# Designing a minibinder against a DUF1844 protein

A single tryptophan, the only one in its chain, sits on the helical face that forms this site. The target is a bacterial DUF1844 domain-containing protein, and the binder is a three-helix miniprotein of 69 residues. All structures and outcomes here are computed, so every verdict on binding rests on a predicted interface rather than a measurement.

Target sequence: MSENIDTANAGSSAQKDHQHDHQNAEQVMAQIDAYSIALSFTMMLGQKAWICLGKVAADPKSGEVKVDLPQAQFSIDCMAAILDKLRGKINDREANEVQTMITNLRLNYVSTVNESEKK

Starting binder: SSEVENMSDERLRLHIYAHRKMIEFEKNWLRELEERGDPADARTIRQVRSAIEYLERDLAEYERVLRSR

The two are predicted to dock like this:
């Protein structure tokens, strides 16, 4: 473990190479509002929840499905919490779409729990 | 609608990407349910089919608005 310093130095060098693109990234970040960022987080958590419910193969070549009910539930609950903060900050159509995603994920969660309890 | 027409290009692209992914996931789940053929899943199948229809309708509107710019 004495080589941690070399790994950290390589990371610092990579950060210097990104300085040429830094002003374009700052322009993009300055133009993207926080509500769009939070909305993107709900969508990423939704994708994670679908994977954890076993409806998308984790490895397309093997076809292996990784069901992880605690992470699915956590992801769905986080989506609901973010939506609570987003209400009144995004339009009603967007809020209703996120709520529908959550409702469908919860339906799938219950279906998956029922399947795992059958033996 | 005016809500969609007033969105930024970046917001439209976010919705387009998210709807495409959600449609993919819902269709995968629908295929699994239909292949199982369990009569107990009939209500769930109807709900998933309805979700896909709404997602496709909303996606088409987001795509149309972005394309018109």
């Amino acid at each position: 473990m004495s080589e941690n310093i070399d790994t950290a130095n390589a990371g610092s060098s990579a950060q210097k190479d990104h300085q040429h693109d830094h002003q374009n990234a700052e322009q993009v970040m300055a133009q993207i509002d926080a509500y769009s960022i939070a909305l993107s987080f709900t969508m990423m958590l939704g994708q994670k929840a679908w994977i954890c419910l076993g409806k998308v193969a984790a490895d397309p070549k093997s076809g292996e499905v990784k069901v992880d009910l605690p992470q699915a539930q956590f992801s769905i609950d986080c989506m609901a919490a973010i939506l609570d903060k987003l209400r009144g900050k995004i339009n009603d159509r967007e809020a209703n779409e996120v709520q529908t995603m959550i409702t469908n994920l919860r339906l799938n969660y219950v279906s998956t729990v029922n399947e795992s309890e059958k033996k | 609608s005016s809500e969609v027409e007033n969105m930024s290009d970046e917001r439209l692209r976010l919705h387009i990407y998210a709807h495409r992914k959600m449609i993919e996931f819902e269709k995968n789940w629908l295929r699994e349910l239909e292949e199982r053929g369990d009569p107990a899943d009939a209500r769930t199948i109807r709900q998933v089919r309805s979700a896909i229809e709404y997602l496709e309708r909303d996606l088409a509107e987001y795509e149309r608005v972005l394309r018109s710019r």

The binder lays its second helix across the target, from Asp33 and Glu94 at one end, past Met43, Met101 and the tryptophan, Trp50, to Lys55 and Glu115 at the other. Every swap is made in the binder, and each variant is compared with the working design, the best one so far.

Variant 1. His19, in the second helix, only grazes target Glu97. Does His19→Thr improve predicted binding over the working design? Result: No, predicted binding declines sharply, and the swap is dropped. The variant has no reliable pose on the target. So faint a contact does not explain so large a loss.

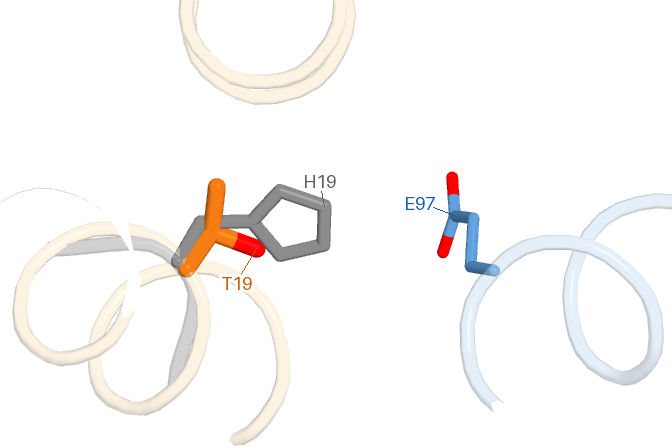
His19→Thr near target Glu97, with the variant laid onto the earlier pose; in close-ups the old side chain is gray, the new one orange and target residues blue. Each close-up shows one of several predicted models, with close polar atoms joined by dashes; the text goes by what most predictions agree on, which may be fewer bonds.

Variant 2. Along the second helix, Glu10 has no steady contact, His15 hydrogen-bonds to target Glu94, and Met22 rests on target Met101. Suppose Glu10→Tyr, His15→Phe and Met22→Phe go in together. Would that be an upgrade? Result: Yes, a predicted upgrade, and all three are carried forward. Tyr10 lies against target Ile32 and Ser36 and hydrogen-bonds to Ser40. Phe15 trades the hydrogen bond for packing on target Leu39, Met43, Glu94, Glu97 and Val98. Phe22 reaches target Gly46, Trp50, Met101 and Leu105. The rings probably help by covering nonpolar surface, though this variant cannot divide the credit.

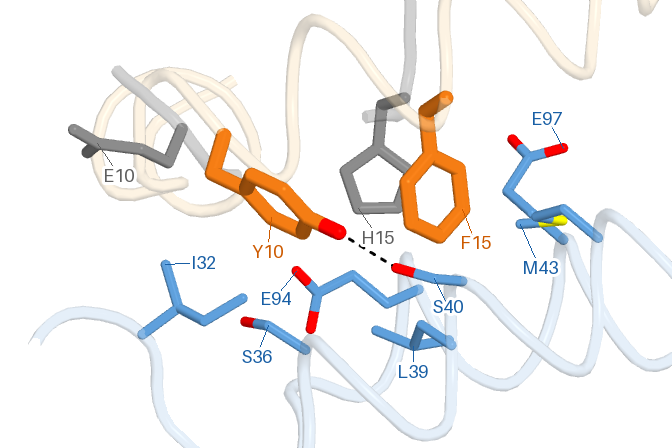
His15→Phe and Glu10→Tyr, with target Ile32, Ser36, Leu39, Ser40, Met43, Glu94 and Glu97.

Variant 3. Phe22 sits against target Gly46, Trp50, Met101 and Leu105. Will Phe22→Val let the binder engage more strongly? Result: No, about as strongly in the prediction, so Phe22 stays. Valine merely brushes target Trp50, and binder His19 loses its contact with target Met101. The ring at 22 seems dispensable despite all it touches.

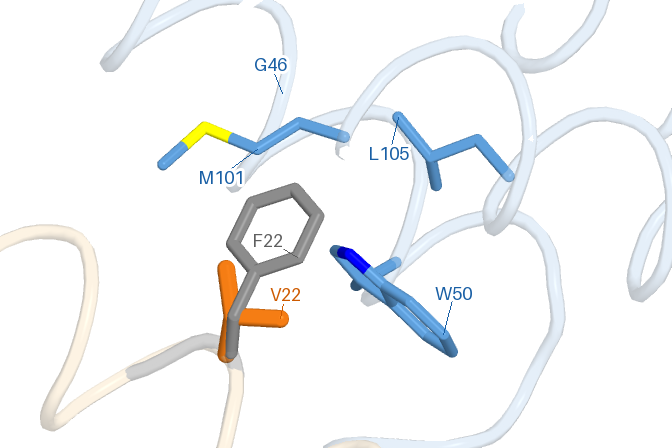
Phe22→Val, with target Gly46, Trp50, Met101 and Leu105.

Variant 4. Tyr10 meets target Ile32, Ser36 and Ser40, and Lys21 skims target Gln47. In the third helix, Tyr54 touches target Thr100 and hydrogen-bonds to Asn104. Do Tyr10→Val, Lys21→Ile and Tyr54→Trp improve binding? Result: No, predicted binding is on a par, and none is kept. Val10 hardly reaches target Ser36, Trp54 has no steady partner, and Ile21 settles against target Gln47. That gain may offset the losses, or all three changes may matter little.

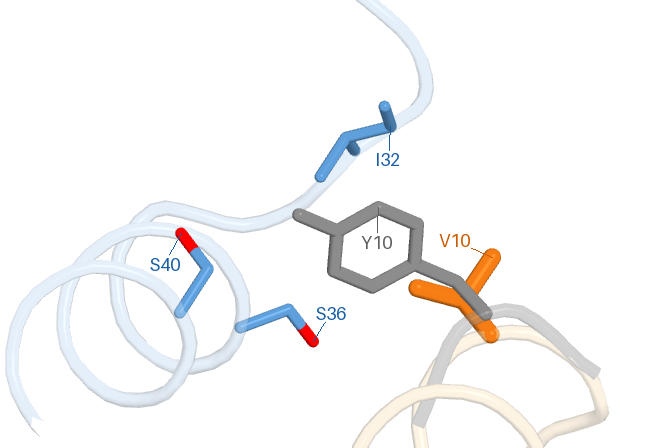
Tyr10→Val, with target Ile32, Ser36 and Ser40.

Variant 5. Tyr10 covers target Ile32 and Ser36, Phe22 the patch around target Trp50 and Met101, and Trp29 target Lys55, Leu107 and Asn108. Would Tyr10→Leu, Phe22→Gln and Trp29→Phe be an upgrade? Result: No, a large predicted downgrade, and the set is discarded. Leu10 now meets target Val28 and Gln31, Gln22 hydrogen-bonds to target Gln47, and Phe29 lies on target Trp50, Lys55 and Val56. These new partners suggest the binder has shifted. Shrinking three aromatic residues, one to a polar side chain, may remove too much packing, but no single swap can be blamed.

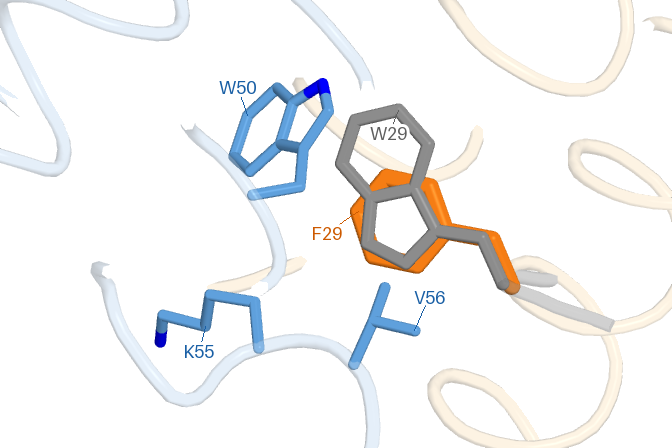
Trp29→Phe, with target Trp50, Lys55 and Val56 and the old binder laid onto the new pose.

Variant 6. Glu32, late in the second helix, forms a salt bridge with target Lys55. Will Glu32→Tyr make the binder engage more strongly? Result: No, the predicted strength is about the same, and Glu32 remains. Tyrosine leans on target Lys55 and hydrogen-bonds to Glu115, while binder Asn28 loses its bond to the backbone of that lysine. It looks like an even trade at the edge of the site.

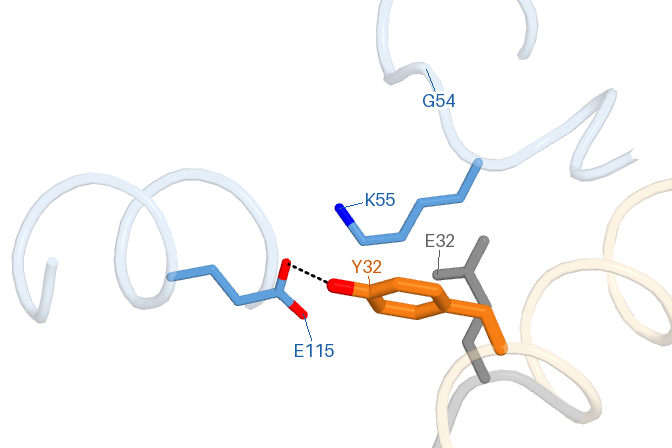
Glu32→Tyr, with target Gly54, Lys55 and Glu115.

Variant 7. Leu55, in the binder's third helix, makes no steady contact with the target. Does Leu55→Tyr improve on the working design? Result: Yes, predicted binding improves, and Tyr55 is carried forward. Its ring lies on target Thr100 and Met101, and its hydrogen bond goes to Asn104. Neighbouring binder Tyr54 also gains packing and a hydrogen bond with target Glu97. Tyrosine probably suits this partly polar surface because it reaches farther than leucine and ends in a hydroxyl group.

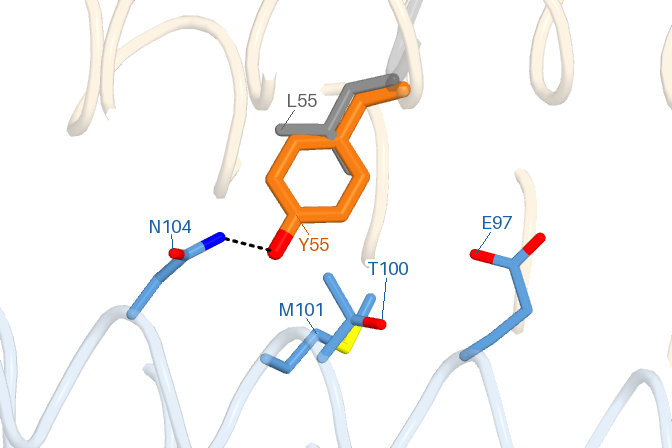
Leu55→Tyr, with target Glu97, Thr100, Met101 and Asn104.

Variant 8. Tyr10 touches target Ile32 and Ser36, Leu14 target Leu39, Ser40 and Met43, and Phe25 target Gln47, Trp50 and Val56. Suppose the swaps are Tyr10→Phe, Leu14→Trp and Phe25→Ile. Is that an upgrade? Result: No, a predicted downgrade, so the working design stands. Phe10 keeps tyrosine's partners and adds target Ser40. Trp14 exchanges target Leu39 for Met44, and Ile25 exchanges target Gln47 for Lys55. Binder Tyr17 also loses a hydrogen bond to target Gln47. Crowding at 14 or the missing ring at 25 could be responsible.

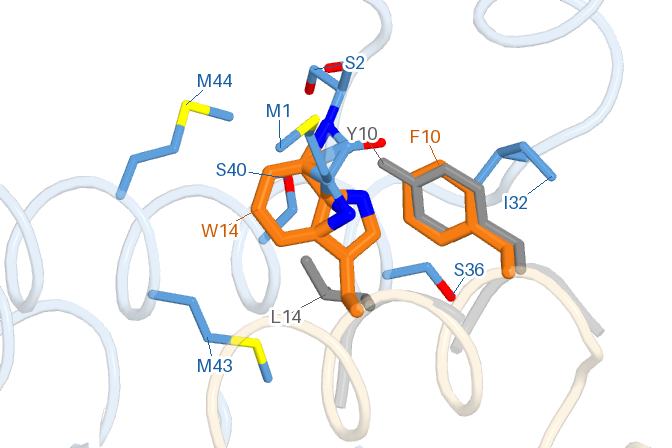
Leu14→Trp and Tyr10→Phe, with target residues including Ile32, Ser36, Ser40, Met43 and Met44.

Variant 9. Arg36, at the end of the second helix, makes a salt bridge with target Glu115. Will Arg36→His strengthen engagement? Result: No, it is modelled as about equally strong, and Arg36 stays. The shorter histidine scarcely meets target Glu115. This peripheral bridge seems to add little, perhaps because water competes for both charges.

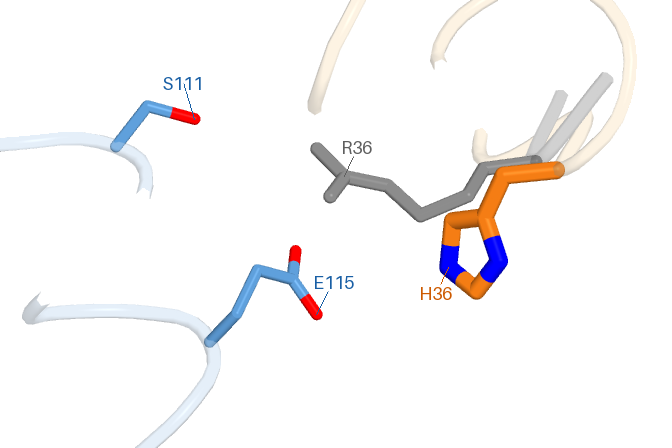
Arg36→His, with target Ser111 and Glu115.

Variant 10. Glu3, in the first helix, rests on target Asn91 and Arg93, near the like charge of Asp92. Does Glu3→Asp improve binding? Result: No, predicted binding is level, and the swap is set aside. Aspartate keeps both packing partners and adds a backbone hydrogen bond with target Asn91. Either acid apparently fits this spot.

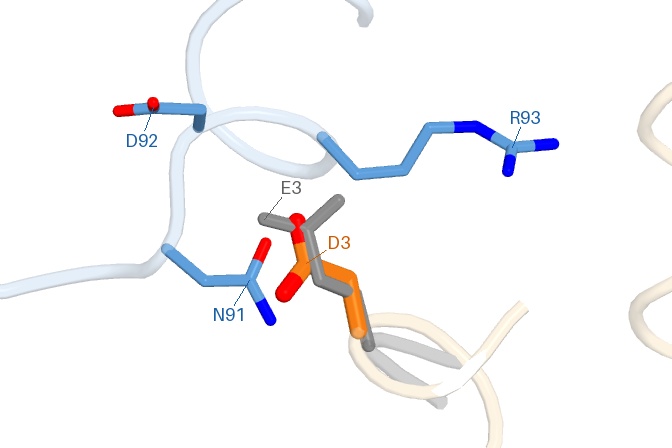
Glu3→Asp, with target Asn91, Asp92 and Arg93.

Variant 11. Phe25, midway along the second helix, is nestled among target Gln47, Trp50 and Val56. Would Phe25→Lys be an upgrade? Result: No, a downgrade in the prediction, so Phe25 is retained. Lysine still touches target Trp50 and Val56 but loses Gln47. Nearby, binder Tyr17 loses its bond to target Gln47, and binder Trp29 comes off target Trp50. A flexible, charged chain probably fills this largely nonpolar niche less well than a flat ring.

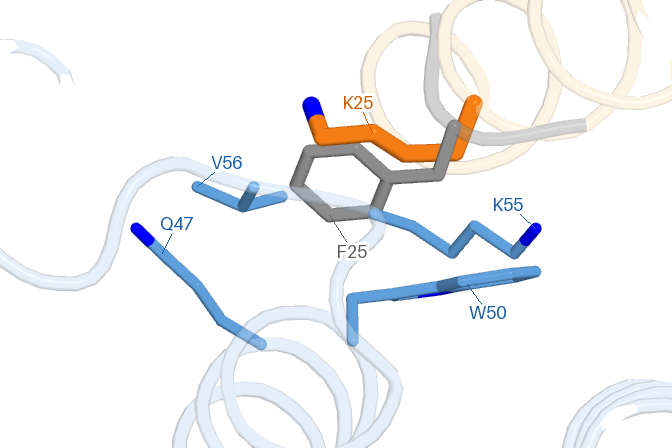
Phe25→Lys, with target Gln47, Trp50, Lys55 and Val56.

Variant 12. Arg11, early in the second helix, forms salt bridges with target Asp33 and Glu94, hydrogen-bonds to Ser36 and lies against Leu39. Will Arg11→Lys let the binder engage more strongly? Result: No, far less strongly by prediction, and Arg11 stays. No dependable pose emerges, although the charge is unchanged. Arginine's broad guanidinium group can bond to several partners at once, which lysine's single amino group probably cannot match.

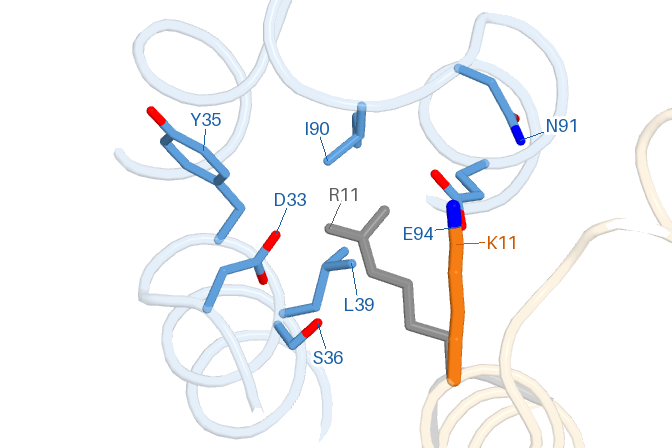
Arg11→Lys laid onto the earlier pose, with target residues including Asp33, Ser36, Leu39 and Glu94.

Variant 13. Leu14 sits on target Leu39, Ser40 and Met43. Does Leu14→Glu improve binding over the working design? Result: No, predicted binding is on a par, and Leu14 remains. Glutamate replaces the packing with a hydrogen bond to target Ser40, and binder Tyr17 loses its bond to target Gln47. The serine may give this position a polar alternative to nonpolar packing.

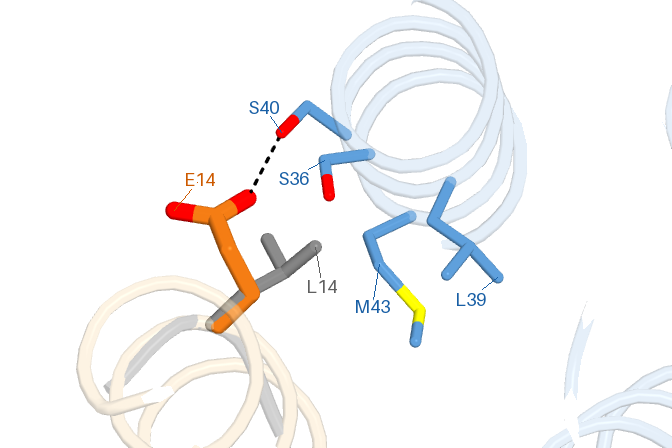
Leu14→Glu, with target Ser36, Leu39, Ser40 and Met43.

Variant 14. Arg11 ties together target Asp33, Ser36, Leu39 and Glu94. Suppose the swap is Arg11→Ser. Would that be an upgrade? Result: No, a steep predicted downgrade, and it is rejected. Serine keeps only a hydrogen bond to target Glu94, and binder Glu3 slips off target Asn91. Taken with the lysine variant, this suggests that the site needs arginine's reach and shape as well as its charge.

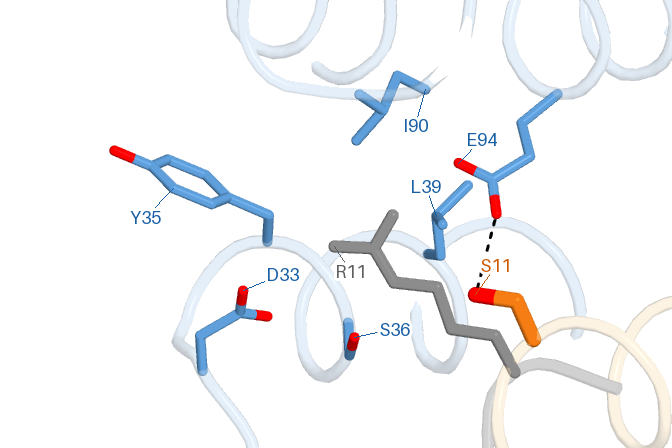
Arg11→Ser, with target Asp33, Tyr35, Ser36, Leu39, Ile90 and Glu94.

Variant 15. Glu3 touches target Asn91 and Arg93, Leu14 touches target Leu39, Ser40 and Met43, and third-helix Glu61 has a salt bridge with target Arg93. Will Glu3→Lys, Leu14→Phe and Glu61→Asn strengthen engagement? Result: No, predicted engagement is much weaker, and none is adopted. The variant cannot be placed on the target with confidence. Removing two acids near target Arg93 may be costly, as may a bulky ring at 14, but the effects cannot be separated.

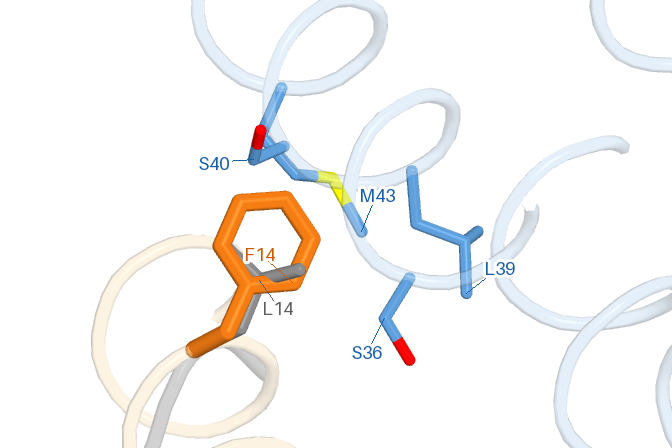
Leu14→Phe laid onto the earlier pose, with target Ser36, Leu39, Ser40 and Met43.

Variant 16. Ser1 hydrogen-bonds to target Arg93, Glu3 rests on target Asn91 and Arg93, and Glu26 lies against target Trp50. Do Ser1→Ala, Glu3→Thr and Glu26→Asp improve binding? Result: No, predicted binding declines, so the working design is unchanged. Ala1 just grazes target Asp92, and Thr3 has no steady contact. Asp26 keeps target Trp50 and adds a hydrogen bond to Asn104. The loosened hold around target Arg93 is a plausible cause, though unproven.

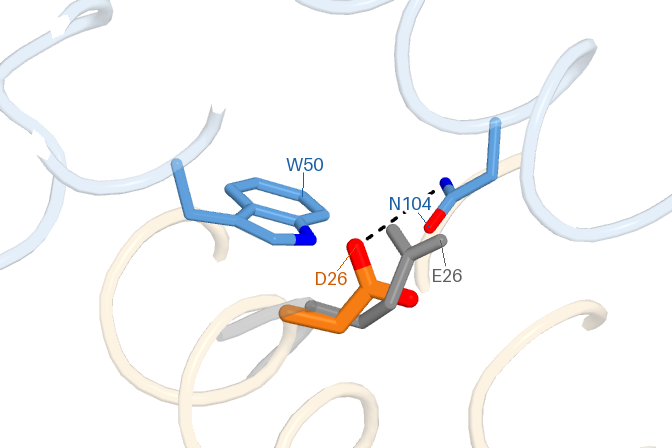
Glu26→Asp, with target Trp50 and Asn104.

Variant 17. Phe15 fills the space among target Leu39, Met43, Glu94, Glu97 and Val98. Would Phe15→Trp be an upgrade? Result: No, the prediction makes it more of a wash, and Phe15 stays. Tryptophan keeps those partners, reaches target Met101 and hydrogen-bonds to Glu94. Meanwhile, binder His19 loses target Met101 and binder Glu3 loses target Arg93. The larger ring seems to fit, with its gains offset by losses elsewhere.

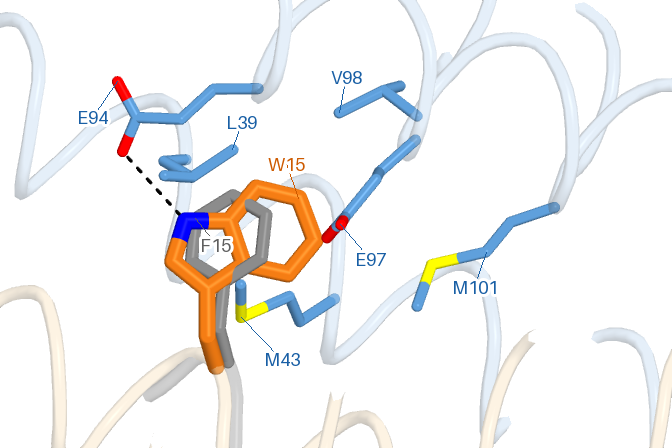
Phe15→Trp, with target Leu39, Met43, Glu94, Glu97, Val98 and Met101.

The best design overall is variant 7, which carries Glu10→Tyr, His15→Phe, Met22→Phe and Leu55→Tyr. Its interface is modelled with confidence, and it is predicted to bind far better than the starting design.

Final binder: SSEVENMSDYRLRLFIYAHRKFIEFEKNWLRELEERGDPADARTIRQVRSAIEYYERDLAEYERVLRSR

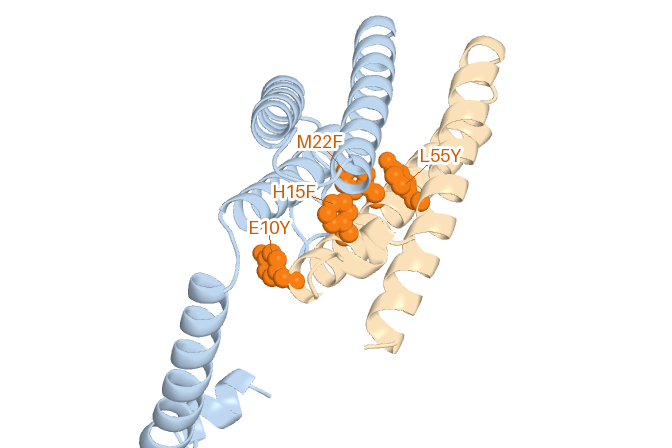
The whole final complex, with the target pale blue, the binder pale orange and side chains that differ from the start as orange spheres.

What does this target want from a binder? The predictions favor arginine at binder position 11, spanning target Asp33 and Glu94, and phenylalanine at 25, against target Trp50 and Val56. They favor tyrosine at 55, covering target Thr100 and Met101 and bonding to Asn104. Phenylalanine or tryptophan suits position 15, over target Leu39, Met43 and Val98, although its benefit was never isolated. His19 is worth preserving, even though the contacts leave the reason unclear.

There is more freedom at binder positions 14, 22, 32 and 36, where glutamate, valine, tyrosine and histidine, respectively, each leave predicted binding about level. The clearest things to avoid are lysine or serine at 11, threonine at 19 and lysine at 25. On weaker evidence from combined swaps, the predictions also favor keeping Trp29, keeping acids at 3 and 61 near target Arg93, and avoiding large rings at 14.